# Mutating a minibinder against a phage major capsid protein

A tryptophan, the largest of the side chains, sat in a β-strand of the target, a phage major capsid protein from the Terrabacteria group, possibly represented here by a single domain. A 70-residue minibinder was modelled against this strand and the neighbouring helices. All structures and binding effects described here were computed, and none was measured.

Target sequence: STHGTAGWLDEGKPYTESDEAFTQVNLSAFKLGTFLKISEELLNDAAFNVEQYLAVEFARRIGAAEEEAFLTGDGKGKPTGIFTASGGGEKAVTAGKATDITADELIDLHYGLRAPYRKNAVWLMNDSTVKTIRKLKDGNGQYLWQPALTAGTPDLVLGRPVHTSTFVPEIKAGASTVAFGDLSYYWIADRQGRSFKRLNELFATTGQVGFLASQRLDGKLVLPEAVKLLTQKAGA

Starting binder sequence: MDIDDFEYVVYPYGADEDRDKYIDNHPLPRIVFDKNGNPVKLTKEEYKKIIKEYFKRKSFKYLIKKFFKR

A model of the two together, with the target as the first chain:
């Protein structure tokens, strides 16, 4: 279906407040949906809080799908991810090994980001990658990165917070595995019209009621230079 | 301004955790798009109000409670 990106540009062009490098931002509205079934027996059970169950489950499913798309979405019928080769962050560091990351490479990535973007920059990586980095040691056998000892204190690398997501690629040959940058330049456009529907008849033969949730959104990194990526060495 | 006057609401990645602190501490697009697709630049305070209401209305807790009627 038509998402209206070209037509919107012709009739009422969206603009960003960013510098002149952002002369135009094309916005789409890709549909994201999820669906679940509940037995009529459970739905009629006075002890079952159907409203809470649906709210929690749909939030979990939709949130996971959004996060995955914002990080690795291919831009084909869905948002373009931060780690995606075309349209994502800029590749600034190629690791010397396919299966490891060095402290020097993290320093190179940090300084690969221009200074104005570092003020609000964060590290973004898979939890398994954090484990690898946490094991890095100096020449005396001491861990280079110490955990935060005070409750509520964020873990920092080179003075900036580390955030994790299961949807960031794990360390493997050729993968982009660490991002460092100002994620406020990743813009999410939500089109109003989030929908919630009950489907009474579709599953009647199995004694079930269906519930459908959907929304329309897009996501793009509007300034690729604001987020720098570390990419593992290609495989042999 | 009313959230219902806009076709798109735009916000940066990570804005859903702590709206007021995020808005105060990060660069913001501060742009929404009306029903005709035209950008509308908002003051910081207008944007805070619009975004707070938008995330409230978009939550599944709000939508499902409204659907089932109290």
């Amino acid at each position: 279906s038509t998402h209206g990106t070209a037509g919107w540009l012709d009739e009422g062009k969206p603009y960003t407040e960013s510098d002149e490098a952002f002369t135009q931002v094309n916005l789409s509205a890709f549909k994201l949906g999820t669906f679940l079934k509940i037995s009529e027996e459970l739905l009629n059970d006075a002890a079952f809080n159907v409203e809470q169950y649906l709210a929690v489950e749909f939030a979990r499913r939709i949130g996971a799908a959004e996060e995955e798309a914002f990080l690795t979405g291919d831009g084909k019928g869905k948002p373009t991810g931060i780690f995606t080769a075309s349209g994502g962050g800029e590749k600034a560091v190629t690791a010397g090994k396919a299966t490891d990351i060095t402290a020097d490479e993290l320093i190179d990535l940090h300084y690969g980001l221009r200074a104005p973007y570092r003020k609000n920059a964060v590290w973004l990586m898979n939890d398994s990658t954090v484990k690898t980095i946490r094991k890095l040691k100096d020449g005396n056998g001491q861990y280079l990165w110490q955990p935060a000892l005070t409750a509520g204190t964020p873990d920092l690398v080179l003075g900036r917070p580390v955030h994790t997501s299961t949807f960031v690629p794990e360390i493997k040959a050729g993968a982009s595995t660490v991002a460092f940058g100002d994620l406020s330049y990743y813009w999410i456009a939500d089109r109003q019209g989030r929908s919630f529907k009950r489907l009474n008849e579709l599953f009647a033969t199995t004694g079930q009621v269906g519930f459908l949730a959907s929304q329309r959104l897009d996501g793009k990194l509007v300034l690729p230079e604001a987020v720098k990526l570390l990419t593992q060495k290609a495989g042999a | 301004m009313d959230i219902d006057d806009f076709e798109y609401v735009v916000y940066p990645y990570g804005a859903d955790e702590d709206r007021d602190k995020y808005i105060d501490n990060h660069p913001l697009p501060r742009i929404v798009f009306d029903k005709n697709g035209n950008p509308v630049k908002l003051t910081k305070e207008e944007y805070k109000k619009i975004i707070k209401e938008y995330f409230k209305r978009k939550s599944f807790k709000y939508l499902i409670k409204k659907f089932f009627k109290r």

In the starting model, the binder's first strand paired with the target backbone from Tyr186 to Gln192, passing that tryptophan, Trp187. The binder's third helix covered a largely hydrophobic patch around target Leu54, Phe58 and Phe196. Each variant carried mutations in the binder and was compared with the reference, the best design up to that point.

## p.Ile64Val

The p.Ile64Val variant ranked about level with the starting design, which remained the reference. From the third helix, valine reached the same target residues as isoleucine: Glu51, Leu54, Ala55 and Phe196. The extra carbon of isoleucine apparently added little.

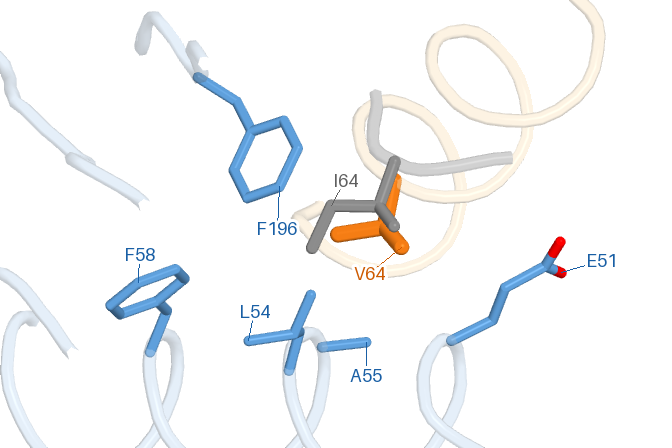
The p.Ile64Val mutation near target Glu51, Leu54, Ala55 and Phe196, with the old side chain gray, the new one orange and target residues blue. In every panel, a dashed line is a polar contact in that particular model; the text goes by what most predictions agree on, which may be fewer bonds.

## p.Tyr8Ile

With p.Tyr8Ile, binding was predicted to strengthen, and the variant became the reference. Tyrosine in the first strand had rested against target Ala29 and Arg191, whereas isoleucine met Ala189. β-branched residues favor strand geometry, so isoleucine may have steadied the pairing while fitting neatly against the small alanine.

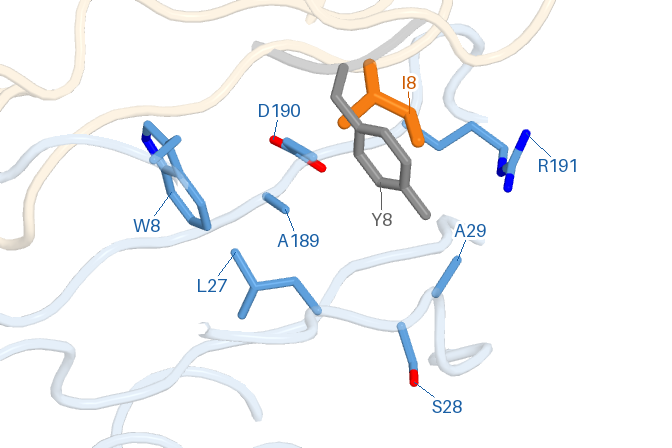
The p.Tyr8Ile mutation with target Ala29, Ala189 and Arg191.

## p.Ile3Leu + p.Tyr54Phe

Together, p.Ile3Leu + p.Tyr54Phe were expected to enhance affinity, and both were carried forward. Loop residue 3 kept its backbone hydrogen bond and packing with target Gln192. In the second helix, Phe54 still lay against target Asp190 and Gln192, but lacked the hydroxyl that had bonded to Asp190. That bond thus seemed dispensable, although the contacts did not explain the gain or show which mutation produced it.

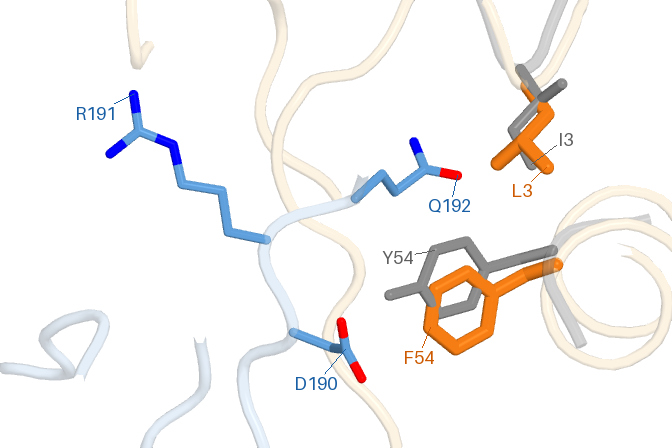
The p.Ile3Leu + p.Tyr54Phe mutations beside target Asp190, Arg191 and Gln192.

## p.Asp16Glu

Predicted binding was essentially unchanged by p.Asp16Glu, and the mutation was not kept. The loop aspartate had made no lasting contact with the target. The longer glutamate brought its negative charge near target Glu66, an unfavorable pairing that seemed to cost little.

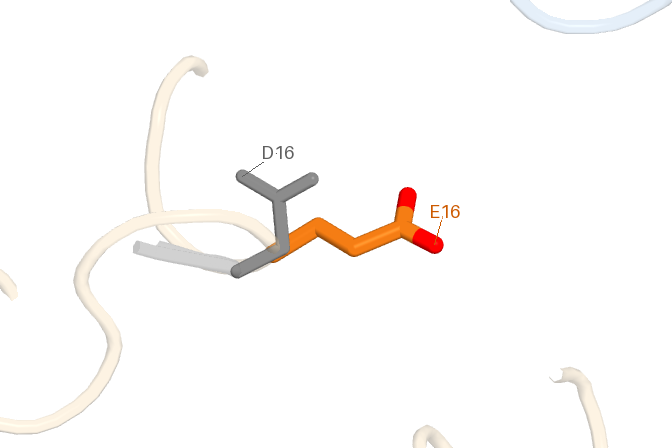
The p.Asp16Glu mutation, with no target residue near enough to be drawn.

## p.Arg30Phe + p.Phe54Met

The p.Arg30Phe + p.Phe54Met variant ranked lower and was set aside. Loop residue 30 did not consistently engage the target in either form. Met54 retained contact with target Asp190 but lost Gln192, suggesting that a flat ring covered this surface better than a flexible chain. Exchanging the binder's Arg30 for a hydrophobic residue could also have contributed.

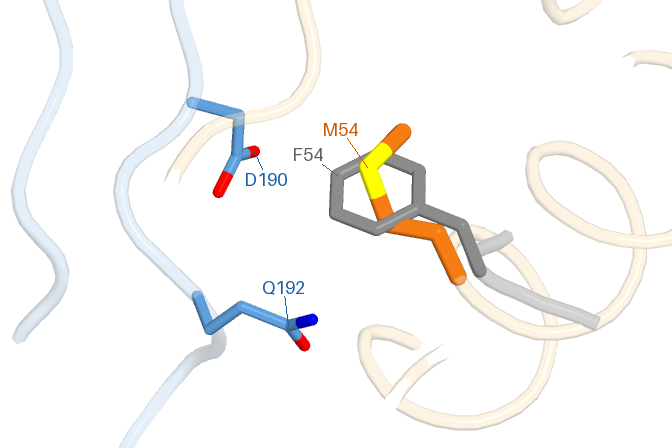
The p.Phe54Met mutation with target Asp190 and Gln192.

## p.Tyr13Lys + p.His26Gln + p.Phe68Met

Binding was predicted to weaken sharply with p.Tyr13Lys + p.His26Gln + p.Phe68Met, so the reference stood. The variant could not be placed reliably on the target. Previously, the binder's Tyr13 had nestled among target Phe70, Leu183 and Tyr186, its His26 had hydrogen-bonded to Ser184, and its Phe68 had covered Val50, Glu51, Leu54, Phe196 and Phe211. Removing aromatic rings from both hydrophobic patches was a plausible cause, but no mutation was tested alone.

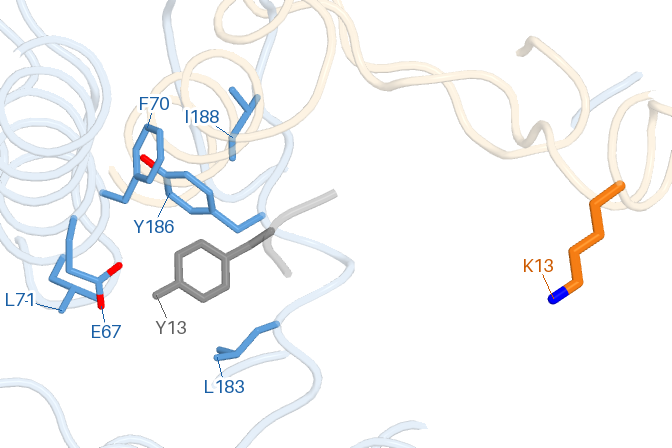
The p.Tyr13Lys mutation, overlaid on the reference pose, among target Phe70, Leu183, Tyr186 and Ile188.

## p.Ile31Leu + p.Lys58Leu + p.Leu63Phe

The combination p.Ile31Leu + p.Lys58Leu + p.Leu63Phe ranked far lower and was discarded. Its binding mode was too uncertain to interpret. In the reference, the binder's Ile31 only grazed target Trp8, while its Leu63 leaned on Arg194. Lys58, in the second helix, formed a salt bridge with target Asp190 and a backbone hydrogen bond to Arg194. Leucine could not supply that charge, though the bulkier Phe63 may also have interfered.

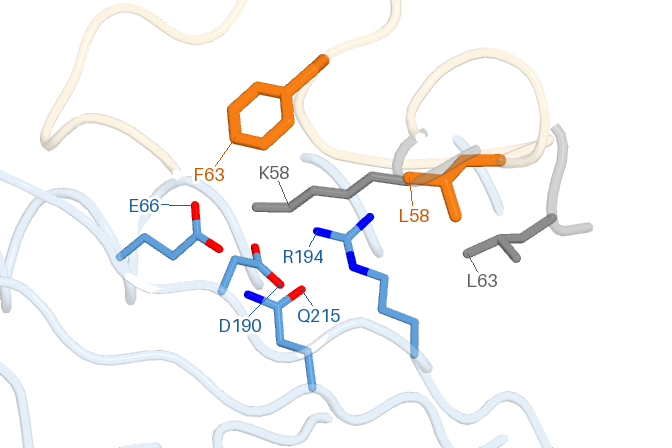
The p.Lys58Leu and p.Leu63Phe mutations, superimposed on the reference pose, near target Asp190 and Arg194.

## p.Val10Tyr

On its own, p.Val10Tyr was expected to reduce affinity greatly, and valine was retained. This first-strand valine sat against target Trp187 and Ala189. Tyrosine touched both and added Ile188, so broader contact did not mean a better fit. The large ring probably crowded a space suited to a compact, β-branched side chain.

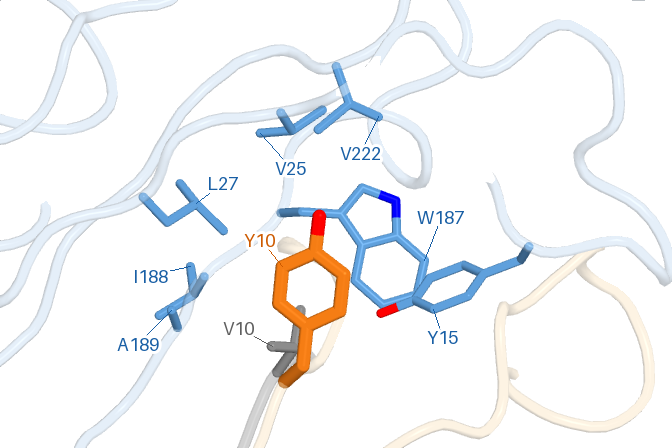
The p.Val10Tyr mutation with target Trp187, Ile188 and Ala189.

## p.Tyr13Arg + p.Lys61Asp + p.Lys65Glu

For p.Tyr13Arg + p.Lys61Asp + p.Lys65Glu, the prediction was much weaker binding, and none of the mutations was kept. No dependable placement emerged. A charged residue had again replaced the binder's Tyr13 beside hydrophobic target Phe70 and Leu183. The third-helix lysines had only brushed target Ala55 and Glu51, but making them acidic near Glu51 could have added repulsion.

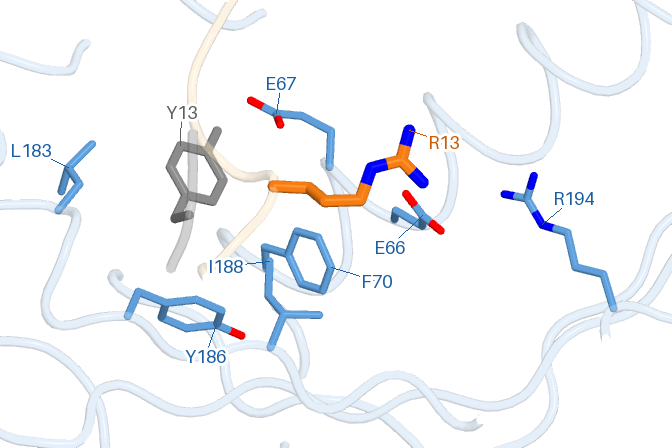
The p.Tyr13Arg mutation, laid over the reference pose, near target Glu67, Phe70, Leu183 and Tyr186.

## p.Pro29Val + p.Lys58Asp

The pair p.Pro29Val + p.Lys58Asp ranked far below the reference and was dropped. Loop residue 29 still met target Trp187. Asp58 stayed against target Arg194 but lost the backbone hydrogen bond, and the salt bridge to Asp190 gave way to two negative charges close together. The binder shifted, separating its Ile8 from target Ala189 and its Phe60 from Ala55. Charge reversal was the likelier cause, although losing the rigid proline could have mattered too.

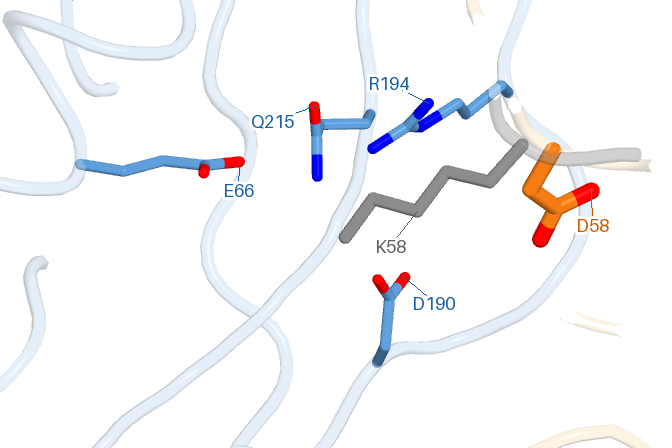
The p.Lys58Asp mutation beside target Asp190 and Arg194.

## p.Leu28Val + p.Phe60Trp + p.Ile64Val

Predicted binding strengthened with p.Leu28Val + p.Phe60Trp + p.Ile64Val, making this the new reference. In the third helix, Trp60 occupied the same site as phenylalanine, against target Ala55, Phe58, Ala59, Ile62, Arg194 and Ala213, and may have filled it more fully. Val64 kept its partners, and loop residue 28 gave up a marginal contact with target Ser184. The binder's Tyr13 also gained packing against target Glu67. Since p.Ile64Val had been neutral alone, the benefit more likely involved the other two mutations.

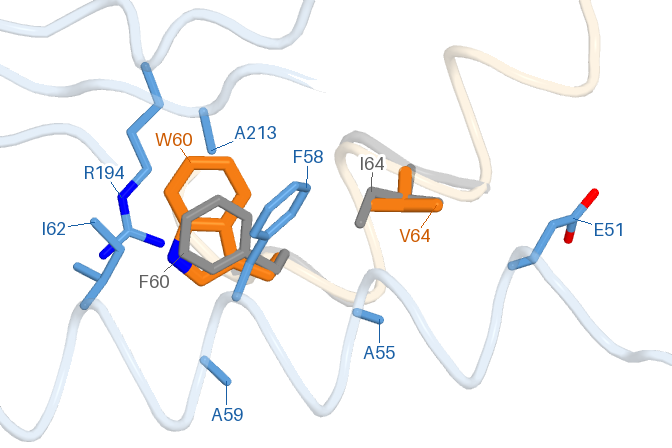
The p.Phe60Trp and p.Ile64Val mutations with target Glu51, Ala55, Phe58, Ile62 and Arg194.

## p.Glu7Ser + p.Ile31Phe

The p.Glu7Ser + p.Ile31Phe variant was expected to reduce affinity and was not adopted. In the first strand, Ser7 preserved the backbone pairing with target Gln192 but lost glutamate's salt bridge and packing with Arg191. In the second strand, Ile31 had touched target Phe22, whereas Phe31 found no stable partner. Either loss could have lowered the ranking.

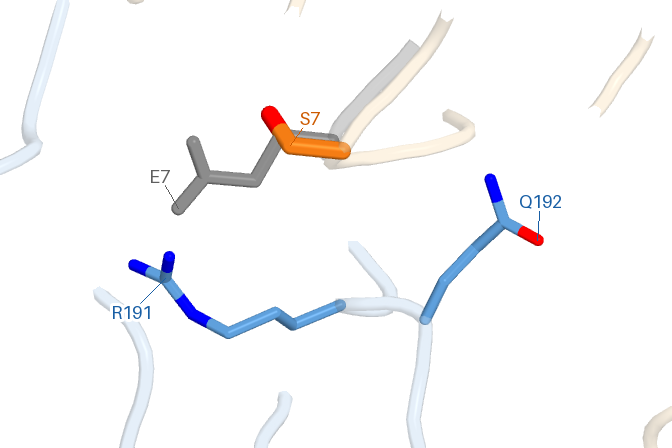
The p.Glu7Ser mutation next to target Arg191 and Gln192.

## p.Ile31Phe + p.Pro39Lys + p.Leu63Ile

A higher ranking followed p.Ile31Phe + p.Pro39Lys + p.Leu63Ile, and all three entered the reference. This time the binder's Phe31 left target Phe22 for Asp19 and Trp187. In the third strand, where proline had not engaged the target, Lys39 formed a salt bridge with Asp19. Ile63 kept target Arg194 and also reached Phe196. Each mutation made new contacts, so none could claim the gain alone, and the behavior of Phe31 appeared to depend on the accompanying changes.

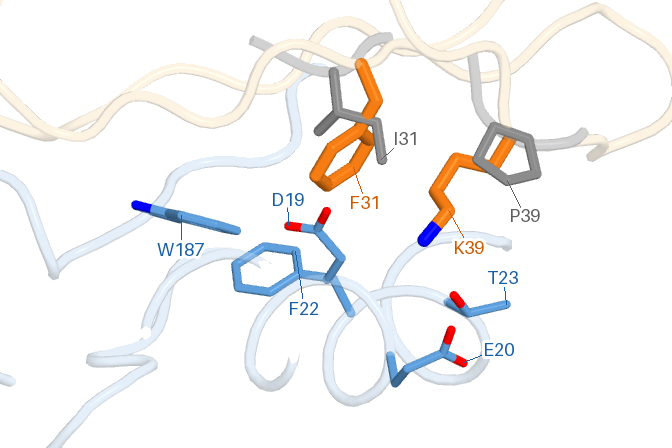
The p.Ile31Phe and p.Pro39Lys mutations near target Asp19, Phe22 and Trp187.

## p.Tyr13Trp

Expected affinity stayed about the same with p.Tyr13Trp, so tyrosine remained. Tryptophan preserved the backbone pairing with target Tyr186 and the packing against Phe70, Tyr186 and Ile188. It added target Glu67, Leu71 and Ile82 but lost Leu183, while the binder's Asn25 lost its backbone hydrogen bond to target Asn120. The pocket seemed to accept either ring, with gains and losses perhaps cancelling.

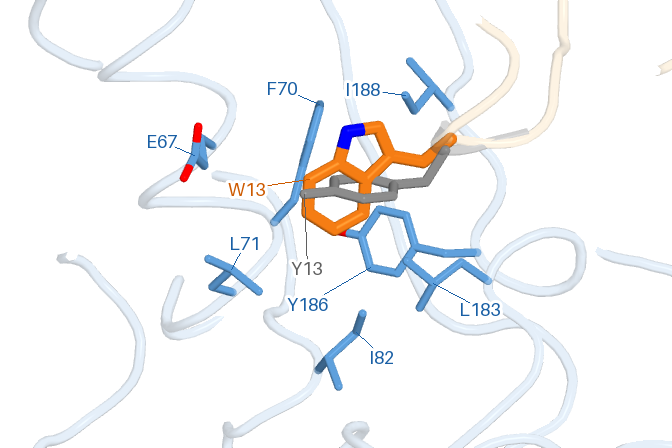
The p.Tyr13Trp mutation among target Glu67, Phe70, Leu71, Ile82 and Tyr186.

## p.Ser59Tyr

The single mutation p.Ser59Tyr was predicted to weaken binding substantially and was rejected. Serine, in the loop before the third helix, had only skimmed target Arg194, and tyrosine made no persistent contact. So small a change in contacts did not explain the drop. One possibility was that the turn between the binder's Lys58 and Trp60 needed a small residue.

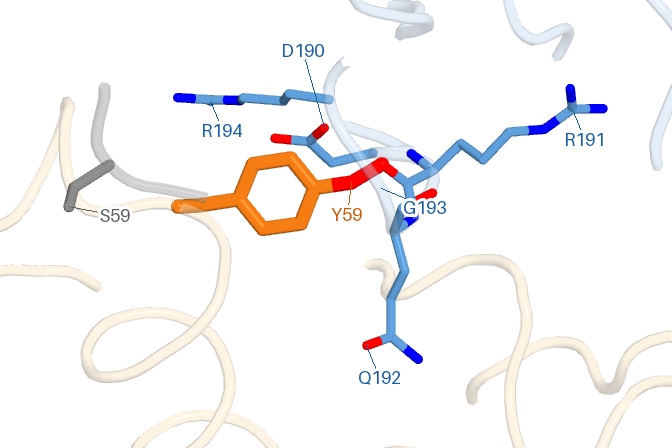
The p.Ser59Tyr mutation beside the target segment from Asp190 to Arg194.

## p.Pro29Glu + p.Arg30Ser + p.Phe33Tyr

With p.Pro29Glu + p.Arg30Ser + p.Phe33Tyr, the design ranked much lower, leaving the reference in place. The model settled on no trustworthy arrangement of the complex. Of the original residues, only the binder's Pro29 had consistently met the target, at Trp187. Glutamate would be a poorer match for that ring and might loosen the loop, but changes at binder positions 30 and 33 could also have disturbed the fold.

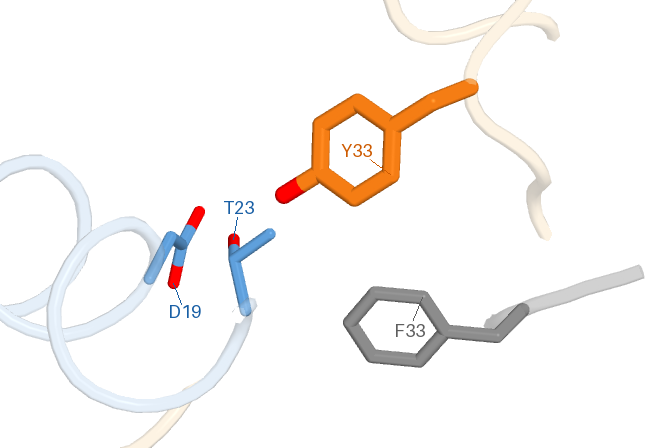
The p.Phe33Tyr mutation, mapped onto the reference pose, near target Asp19 and Thr23.

## p.Leu3Arg + p.Phe67Tyr

Reduced affinity was expected for p.Leu3Arg + p.Phe67Tyr, and neither mutation was kept. Arg3 maintained the backbone hydrogen bond to target Gln192 but lost leucine's packing there. In the third helix, Tyr67 held on to target Phe196 but no longer lay against Arg198. Both mutations added polarity and gave up packing, so either may have been responsible.

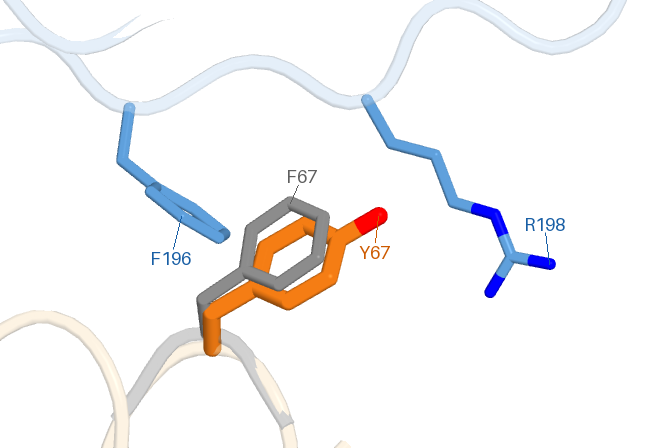
The p.Phe67Tyr mutation with target Phe196 and Arg198.

## p.Val9Leu + p.Phe33Tyr + p.Arg57Ile

The p.Val9Leu + p.Phe33Tyr + p.Arg57Ile variant ranked lower, and the reference held. Binder residue 9 kept its backbone pairing with target Asp190, residue 33 remained without a regular partner, and residue 57 still just brushed Gln192. Elsewhere, the binder's Trp60 traded target Ala55 for Ser214. These changes offered no clear explanation, though leucine favors strands less than valine does.

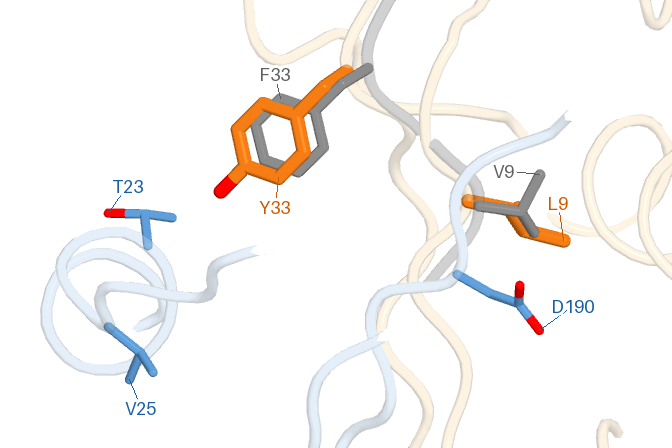
The p.Val9Leu and p.Phe33Tyr mutations near target Thr23, Val25 and Asp190.

## The resulting design and what the target favored

The best design carried p.Ile3Leu + p.Tyr8Ile + p.Leu28Val + p.Ile31Phe + p.Pro39Lys + p.Tyr54Phe + p.Phe60Trp + p.Leu63Ile + p.Ile64Val. It ranked far higher than the starting design, and its interface was predicted with confidence.

Final binder sequence: MDLDDFEIVVYPYGADEDRDKYIDNHPVPRFVFDKNGNKVKLTKEEYKKIIKEFFKRKSWKYIVKKFFKR

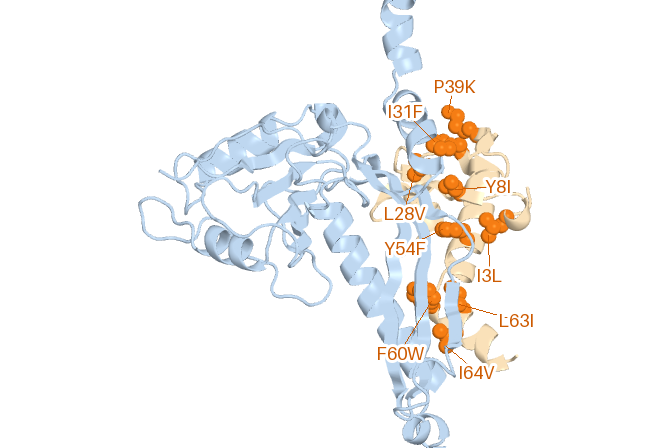
The whole final complex, with the target pale blue, the binder pale orange and side chains that differ from the start as orange spheres.

The predictions favored a binder strand, residues 7 to 13, paired with the target backbone from Tyr186 to Gln192. Compact, β-branched side chains suited binder positions 8 and 10, near target Ala189, while position 13 accepted tyrosine or tryptophan beside target Phe70. The binder's Pro29 and Phe31 added cover for target Trp187.

The favored third helix presented hydrophobic side chains to the target patch formed by Leu54, Phe58, Phe196 and their neighbours. It had a large aromatic at position 60, aliphatic residues at 63 and 64, and phenylalanines at 67 and 68. Around these surfaces, the best model paired binder Glu7 with target Arg191, binder Lys39 with target Asp19, and binder Lys58 with target Asp190, with the binder's Phe54 ring alongside.

The clearest things to avoid were tyrosines at binder positions 10 and 59, each predicted to be very costly on its own. Variants that put a charge at binder position 13, removed Lys58 or replaced Pro29 also ranked far lower, although each carried other mutations. Overall, the predictions favored side chains matched to the local space and charge over those that simply touched more of the target.